Researcher: The target is a group-specific protein from Bacillota, possibly just one domain of it: MKVFVIKNEQHSLFEEQIRLLHERFGYYKEYLVPADGWTLAQMQEHIAFLSQNADTIVFASPIPYMIKQLSRYNYLRVFVFHNDKREKRVLPDGRVIQTVASTGWQLV

The starting design is a helical minibinder of 64 residues: MKLSPEQEARMRQLLSNAGLTLEDVRENLENGATPEDVEEVYYDDMRGMFTKEDIRYILYLAKQ

The predicted pose of the binder on its target:
């Protein structure tokens, strides 16, 4: 059984995301997206590999083309991390930025 | 800079999965945050989801 998590090579998952992955799947392998992303040809190569070597794929870095193509395989479970909420960050000068929340993650 | 339809769809999908919309990004800028402020906060806060290039594309779309 192979679980691959598609994530950006430059970042770590949130602690809540890690907990959800462990709770649902046990262990998993990271499948790293380079900082510059993938070309179409590269995505097709990764799709071919994942379709033959995975039973579960989780997109932490969602890639619509890959999600669409991999979801066509009936033996694959394809999940995307999703959060319904956002949080406010207060900058040092008091300005407020709407940004991603650290909690509230769901596997969909 | 010009994004393909697939790149634009990806940027909108990334925002949606993070609980954000392009309007939220626009509001941040309209409320006085600089593009550099937004990039730094999003890059720090969006672990595992966004590259710096993704954030630059999002900022580009927000300014359209």
């Amino acid at each position: 059984m192979k679980v691959f998590v598609i994530k950006n090579e430059q970042h770590s998952l949130f602690e809540e995301q890690i907990r959800l992955l462990h709770e649902r799947f046990g262990y998993y392998k990271e499948y790293l997206v380079p900082a510059d992303g993938w070309t179409l040809a590269q995505m097709q190569e990764h799709i071919a590999f994942l379709s033959q070597n995975a039973d579960t794929i989780v997109f932490a870095s969602p890639i619509p083309y890959m999600i669409k193509q991999l979801s066509r395989y009936n033996y694959l479970r394809v999940f995307v991390f999703h959060n319904d909420k956002r949080e406010k960050r207060v900058l040092p000068d008091g300005r407020v930025i709407q940004t991603v929340a650290s909690t509230g993650w769901q596997l969909v | 800079m010009k994004l393909s339809p697939e790149q634009e769809a990806r940027m909108r999908q990334l925002l949606s999965n993070a609980g954000l919309t392009l309007e939220d990004v626009r509001e941040n800028l309209e409320n006085g945050a600089t593009p550099e402020d937004v990039e730094e906060v999003y890059y720090d806060d969006m672990r595992g989801m966004f590259t710096k290039e993704d954030i630059r594309y999002i900022l580009y779309l927000a300014k359209q």

Where does it sit?

Modeller: The structures and binding outcomes here all come from computation, with nothing measured. The binder's first helix lies against the target's Pro62 and Pro64. Its second and third helices cover a strand running from Arg95 to Thr99, with Arg86 and Arg89 nearby. The loop after its third helix reaches the target's His11, Phe14 and Trp105. Each trial is compared with the incumbent, the best design up to that point.

Researcher: The first trial is Leu20→His/Asp37→Trp. Leu20, in a binder loop, rests against the target's Arg86, Gln98 and Thr99. Asp37, in the third helix, touches the target's Leu91 and forms a salt bridge with Arg95. Do these edits reduce predicted affinity?

Modeller: Yes, it seems to decrease, and the variant cannot be placed reliably. Losing a hydrophobic contact or losing a charge pair could each explain that.

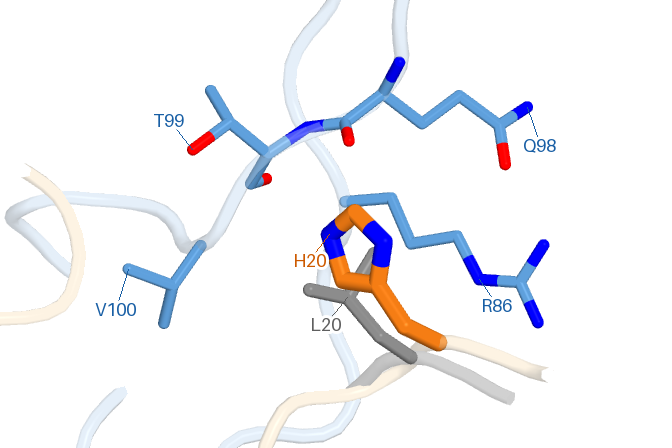
Leu20→His beside target Arg86, Gln98, Thr99 and Val100, with the old side chain gray, the new one orange and target residues blue. Only one of the repeated predictions is pictured each time, with dashes for its possible hydrogen bonds; the description keeps to bonds found in a majority of the models.

Researcher: Leu14, in the first helix, touches the target's Pro62, and Ala18 touches its Val100. Does Leu14→His/Ala18→Leu leave predicted affinity intact?

Modeller: Yes, it is about the same, so the incumbent stays. The pose is too uncertain to say how the new side chains fit.

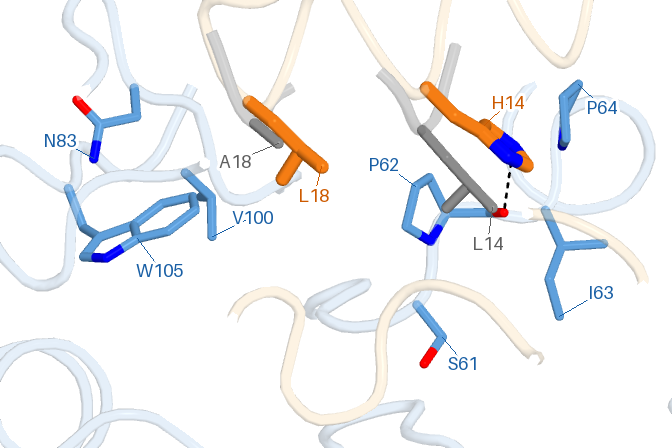
Leu14→His/Ala18→Leu near target Pro62, Pro64, Val100 and Trp105.

Researcher: Ala18 again, now with Arg47, a loop residue lying against the target's His11 and Phe14. Is Ala18→Gly/Arg47→Lys predicted to be a help, a hindrance or neither?

Modeller: Neither, really. Gly18 only grazes the target, Lys47 meets its Ser12 and Phe14, and binder Asn17 loses a hydrogen bond to His82. Lysine keeps a long, positive side chain, which may be why little changes.

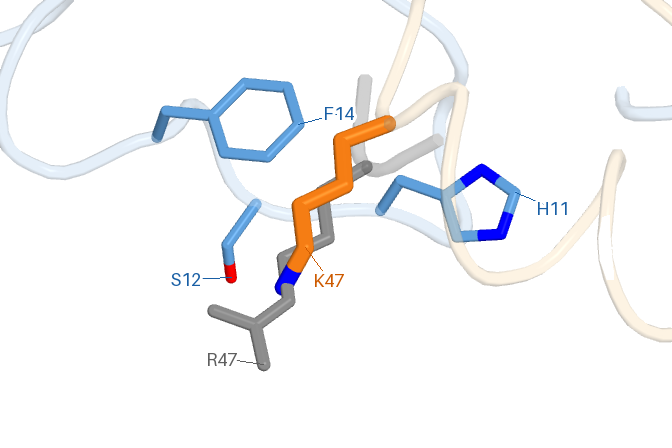
Arg47→Lys beside target His11, Ser12 and Phe14.

Researcher: Gly19, just after the first helix, makes a backbone-to-backbone hydrogen bond with the target's Asn83. True or false: Gly19→Lys strengthens predicted binding.

Modeller: False; it gets weaker, and no dependable pose emerges. Glycine allows backbone angles and close approaches that other residues find costly, and this turn may need them.

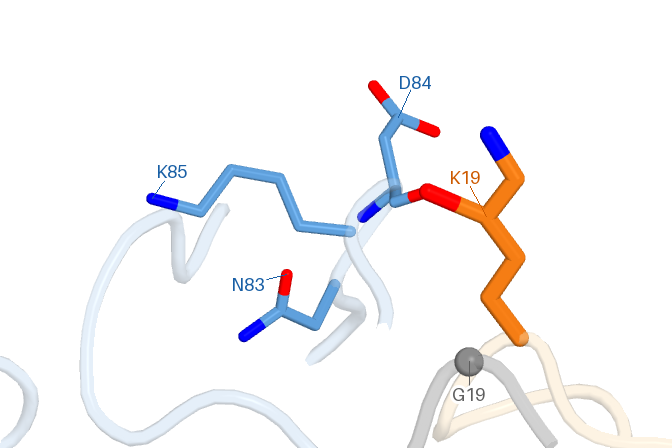
Gly19→Lys near target Asn83, Asp84 and Lys85.

Researcher: Loop residues Gly48 and Met49 both hydrogen-bond through their backbones to the target's Ser61, and Met49 also touches Trp105. Would Gly48→Gln/Met49→Tyr be expected to bind weaker than the incumbent, or stronger?

Modeller: Weaker, most likely. Its placement is uncertain. Both edits add bulk where the backbone runs close to the target, so crowding is plausible.

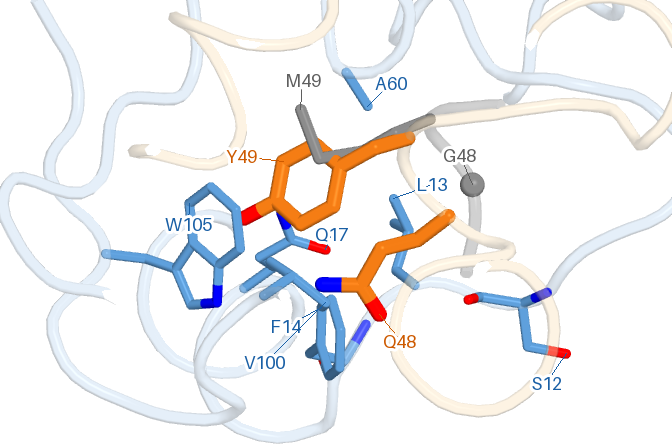
Gly48→Gln/Met49→Tyr laid onto the earlier design's pose, near target Leu13, Phe14, Ala60 and Trp105.

Researcher: Asp24, in the second helix, lies against the target's Arg86 and forms a salt bridge with it. Does Asp24→Glu reduce predicted affinity?

Modeller: Yes, it seems to fall, with no trustworthy pose to inspect. The charge is unchanged, so the extra methylene may put the carboxylate in a poorer position.

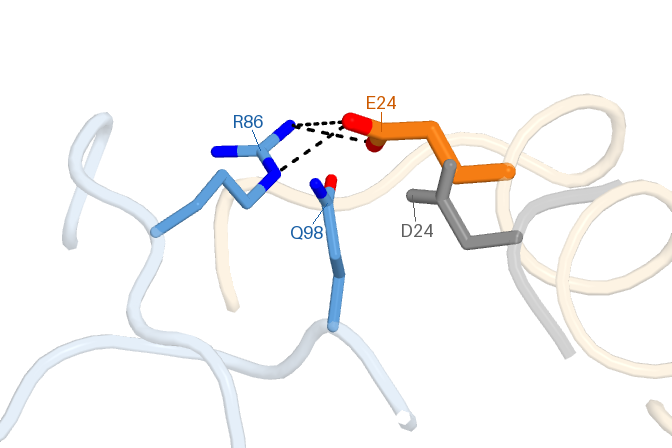
Asp24→Glu beside target Arg86 and Gln98.

Researcher: Ser16, in the first helix, only brushes the target's His82 and Asn83, and Ile55, in the fourth, has no lasting target contact. Does Ser16→Asn/Ile55→Leu leave predicted affinity intact?

Modeller: It actually rises by a large margin, and this becomes the incumbent. Asn16 still only brushes those residues, and Leu55 makes no steady contact. Elsewhere, binder Leu14 gains Pro64, Asp24 gains Gln98 and Tyr43 hydrogen-bonds to Asn8, while some contacts with Leu91, Ile97 and Thr99 go. The edited residues' contacts don't explain the gain; an effect on the binder's own fold is possible.

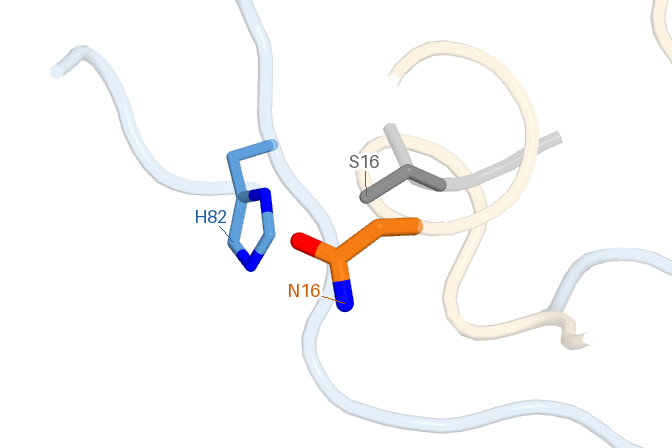
Ser16→Asn beside target His82.

Researcher: In this incumbent, Ala18 touches the target's Val100, and Met49 touches its Pro62 and Trp105. What is the predicted verdict on Ala18→His/Met49→Leu?

Modeller: A large hindrance, and the pose becomes unreliable. Position 18 has accepted both leucine and glycine in other pairs, which casts some suspicion on replacing flexible methionine with branched leucine. Histidine could still be responsible.

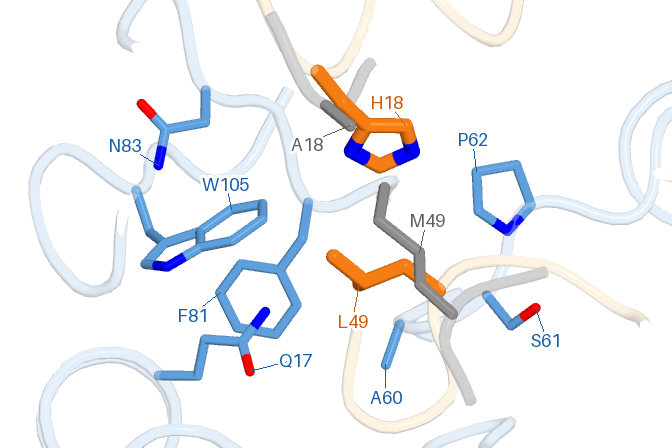
Ala18→His/Met49→Leu near target Ser61, Pro62, Asn83 and Trp105.

Researcher: Leu20 still rests against the target's Arg86, Gln98 and Thr99, while Asn31, in the second helix, skims its Val96. True or false: Leu20→Thr/Asn31→Ser improves predicted binding.

Modeller: False; it gets far weaker, with no clear placement. Both trials that make position 20 more polar lose ground, suggesting that leucine's hydrophobic bulk matters, though each includes another edit.

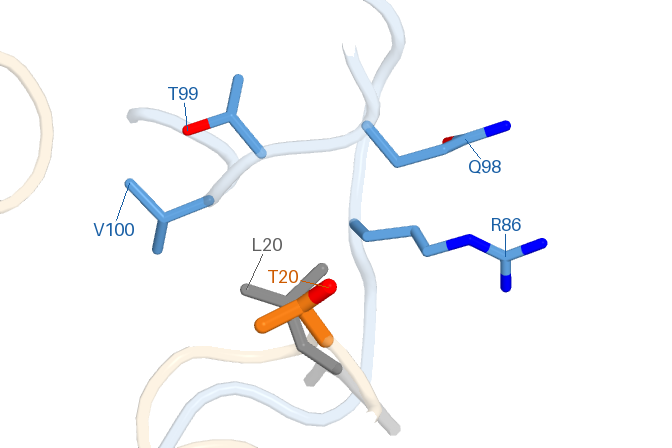
Leu20→Thr laid onto the earlier design's pose, near target Arg86, Gln98, Thr99 and Val100.

Researcher: Next is Gly19→Ser/Met49→Tyr. Gly19 has its backbone bond to the target's Asn83, and Met49 lies against Pro62 and Trp105. Is the prediction weaker or stronger?

Modeller: Much weaker, most likely, and the binder shifts. Ser19 hydrogen-bonds to the target's Asn83 and Arg86 and touches Trp105, while Tyr49 moves to His11. Binder Arg10 and Leu14 lose their proline contacts. The new bonds apparently don't compensate for the displaced packing.

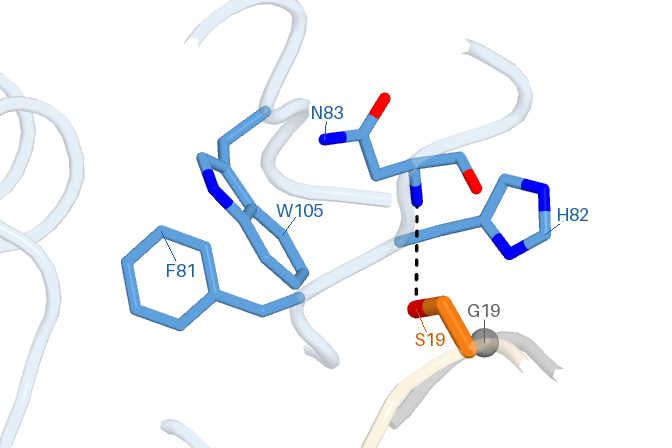
Gly19→Ser near target Phe81, His82, Asn83 and Trp105, with the old binder laid onto the new pose.

Researcher: Asp37 now touches the target's Arg95 and forms a salt bridge with it. Does Asp37→Glu reduce predicted affinity?

Modeller: No, it seems to increase, and the edit is carried forward. Glu37 keeps the salt bridge, while binder Ala18 loses contact with Val100. The longer side chain may reach Arg95 more comfortably, and glutamate generally suits helices better. The same swap is unfavorable at position 24, so local geometry probably decides.

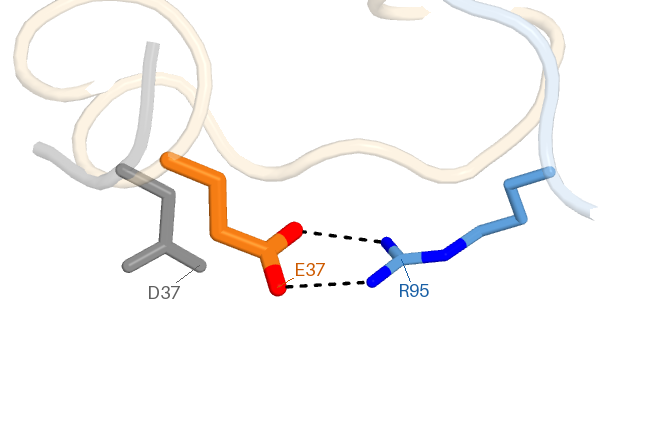
Asp37→Glu beside target Arg95.

Researcher: Arg10, in the first helix, touches the target's Pro64. Tyr43, in the third, hydrogen-bonds to its Asn8 and Gln10 and lies against His11 and Ala35. Does Arg10→Asn/Tyr43→Arg leave predicted affinity intact?

Modeller: It actually increases, giving a new incumbent. Asn10 keeps Pro64, but Arg43 has no steady target contact. Binder Gln13 gains Pro64, Asn17 gains Pro62, and the Asn16 backbone bonds to His82 as Asn17 lets go of it. Binder Asp44 and Arg47 lose His11. The first helix may be better seated, though neither edit can be credited alone.

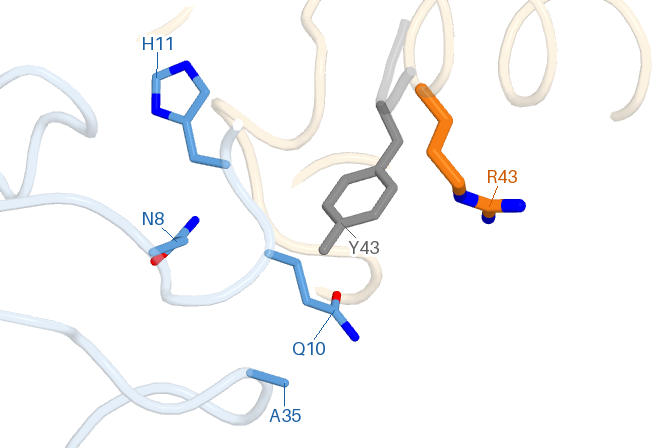
Tyr43→Arg near target Asn8, Gln10, His11 and Ala35.

Researcher: Gly32, in a loop, bonds through its backbone to the target's Arg95. Asp45, in the third helix, forms a salt bridge with Arg89 and a hydrogen bond with Thr99. Is Gly32→Arg/Asp45→Gln a predicted help, hindrance or neither?

Modeller: A large hindrance. Arg32 scarcely reaches Arg95, and Gln45 touches Thr99 but makes neither polar link. Binder Asp44 picks up a salt bridge to Arg89, apparently not enough. Adding a positive charge and removing a negative one probably suits this arginine-rich surface poorly.

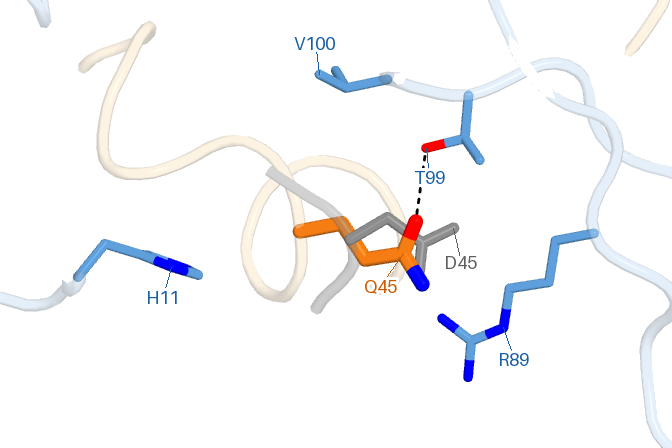
Asp45→Gln near target His11, Arg89, Thr99 and Val100.

Researcher: Now Gly32→Gln/Tyr42→Leu. Gly32 has that bond to Arg95, and Tyr42, in the third helix, touches the target's Thr99 and hydrogen-bonds to the Gln98 backbone. True or false: predicted binding strengthens.

Modeller: False; it is far weaker. Gln32 keeps the backbone bond and Leu42 still touches Thr99, but leucine has no hydroxyl to offer Gln98. That loss is a plausible cause, although the loop may also need its glycine.

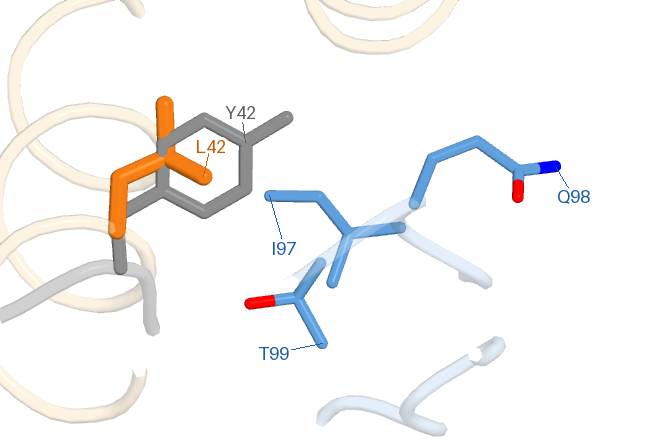
Tyr42→Leu beside target Ile97, Gln98 and Thr99.

Researcher: Asp24 still pairs with the target's Arg86, and Met46, in the third helix, lies against its Val100. Would Asp24→Gln/Met46→His be expected to bind weaker or stronger?

Modeller: Far weaker, most likely. Gln24 makes a hydrogen bond to Arg86 in place of the salt bridge, and His46 still touches Val100, but with a more polar side chain. Either could be costly. Together with the glutamate result, this suggests position 24 needs a short acid.

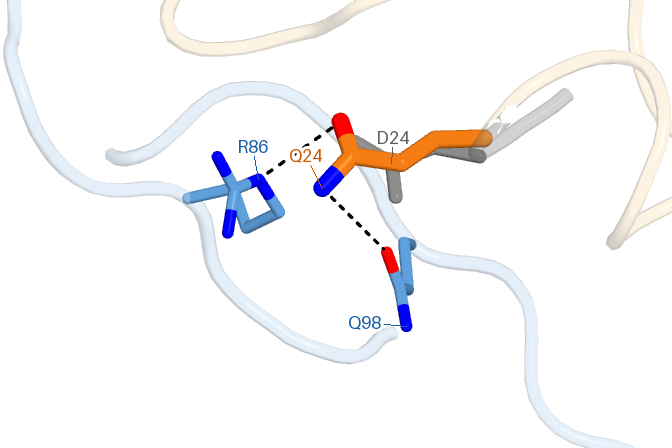
Asp24→Gln beside target Arg86 and Gln98.

Researcher: Asn10 touches the target's Pro64. Does Asn10→Tyr reduce predicted affinity?

Modeller: Yes, it seems to decrease. Tyr10 keeps Pro64, but binder Gln13 and Leu14 lose it, and Met49 loses Pro62. Aromatic rings often stack well on proline, yet this one may keep its neighbors from settling.

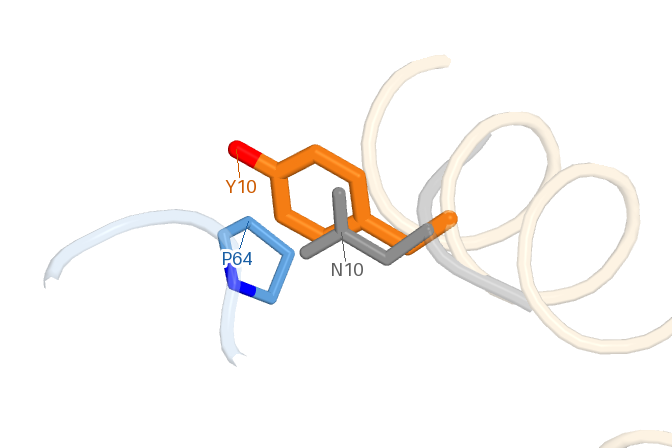
Asn10→Tyr beside target Pro64.

Researcher: Which design comes out best overall?

Modeller: The one carrying Arg10→Asn/Ser16→Asn/Asp37→Glu/Tyr43→Arg/Ile55→Leu. It is predicted to bind far better than the start, with a confidently modelled interface: MKLSPEQEANMRQLLNNAGLTLEDVRENLENGATPEEVEEVYRDDMRGMFTKEDLRYILYLAKQ

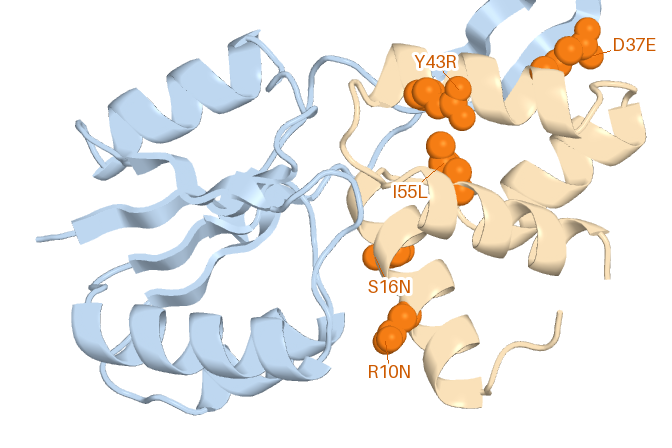
The whole final complex, with the target pale blue, the binder pale orange and side chains that differ from the start as orange spheres.

Researcher: So what does this target want from a binder?

Modeller: The predictions favor acids facing the target's arginines: binder Asp24 for Arg86, Glu37 for Arg95 and Asp45 for Arg89, with side-chain length mattering at 24 and 37. Along the target's strand, they favor hydrophobic Leu20 against Gln98 and Thr99, and Tyr42 bonding to the Gln98 backbone. Binder Asn28 makes such a bond too, but is untested.

They also favor a first helix seated on the target's Pro62 and Pro64, with asparagine rather than tyrosine at 10, and flexible Met46 and Met49 against Val100 and Trp105. Asn16 with Leu55 is worth keeping, though the reason is unclear, while Tyr43's contacts appear dispensable.

The predictions argue against neutralizing the acids, making position 20 polar, swapping either methionine, or adding side chains at Gly19, Gly32 and Gly48, where the binder's backbone bonds to the target. Of those warnings, only the one about Gly19 has an isolated edit behind it; the rest are inferred from pairs.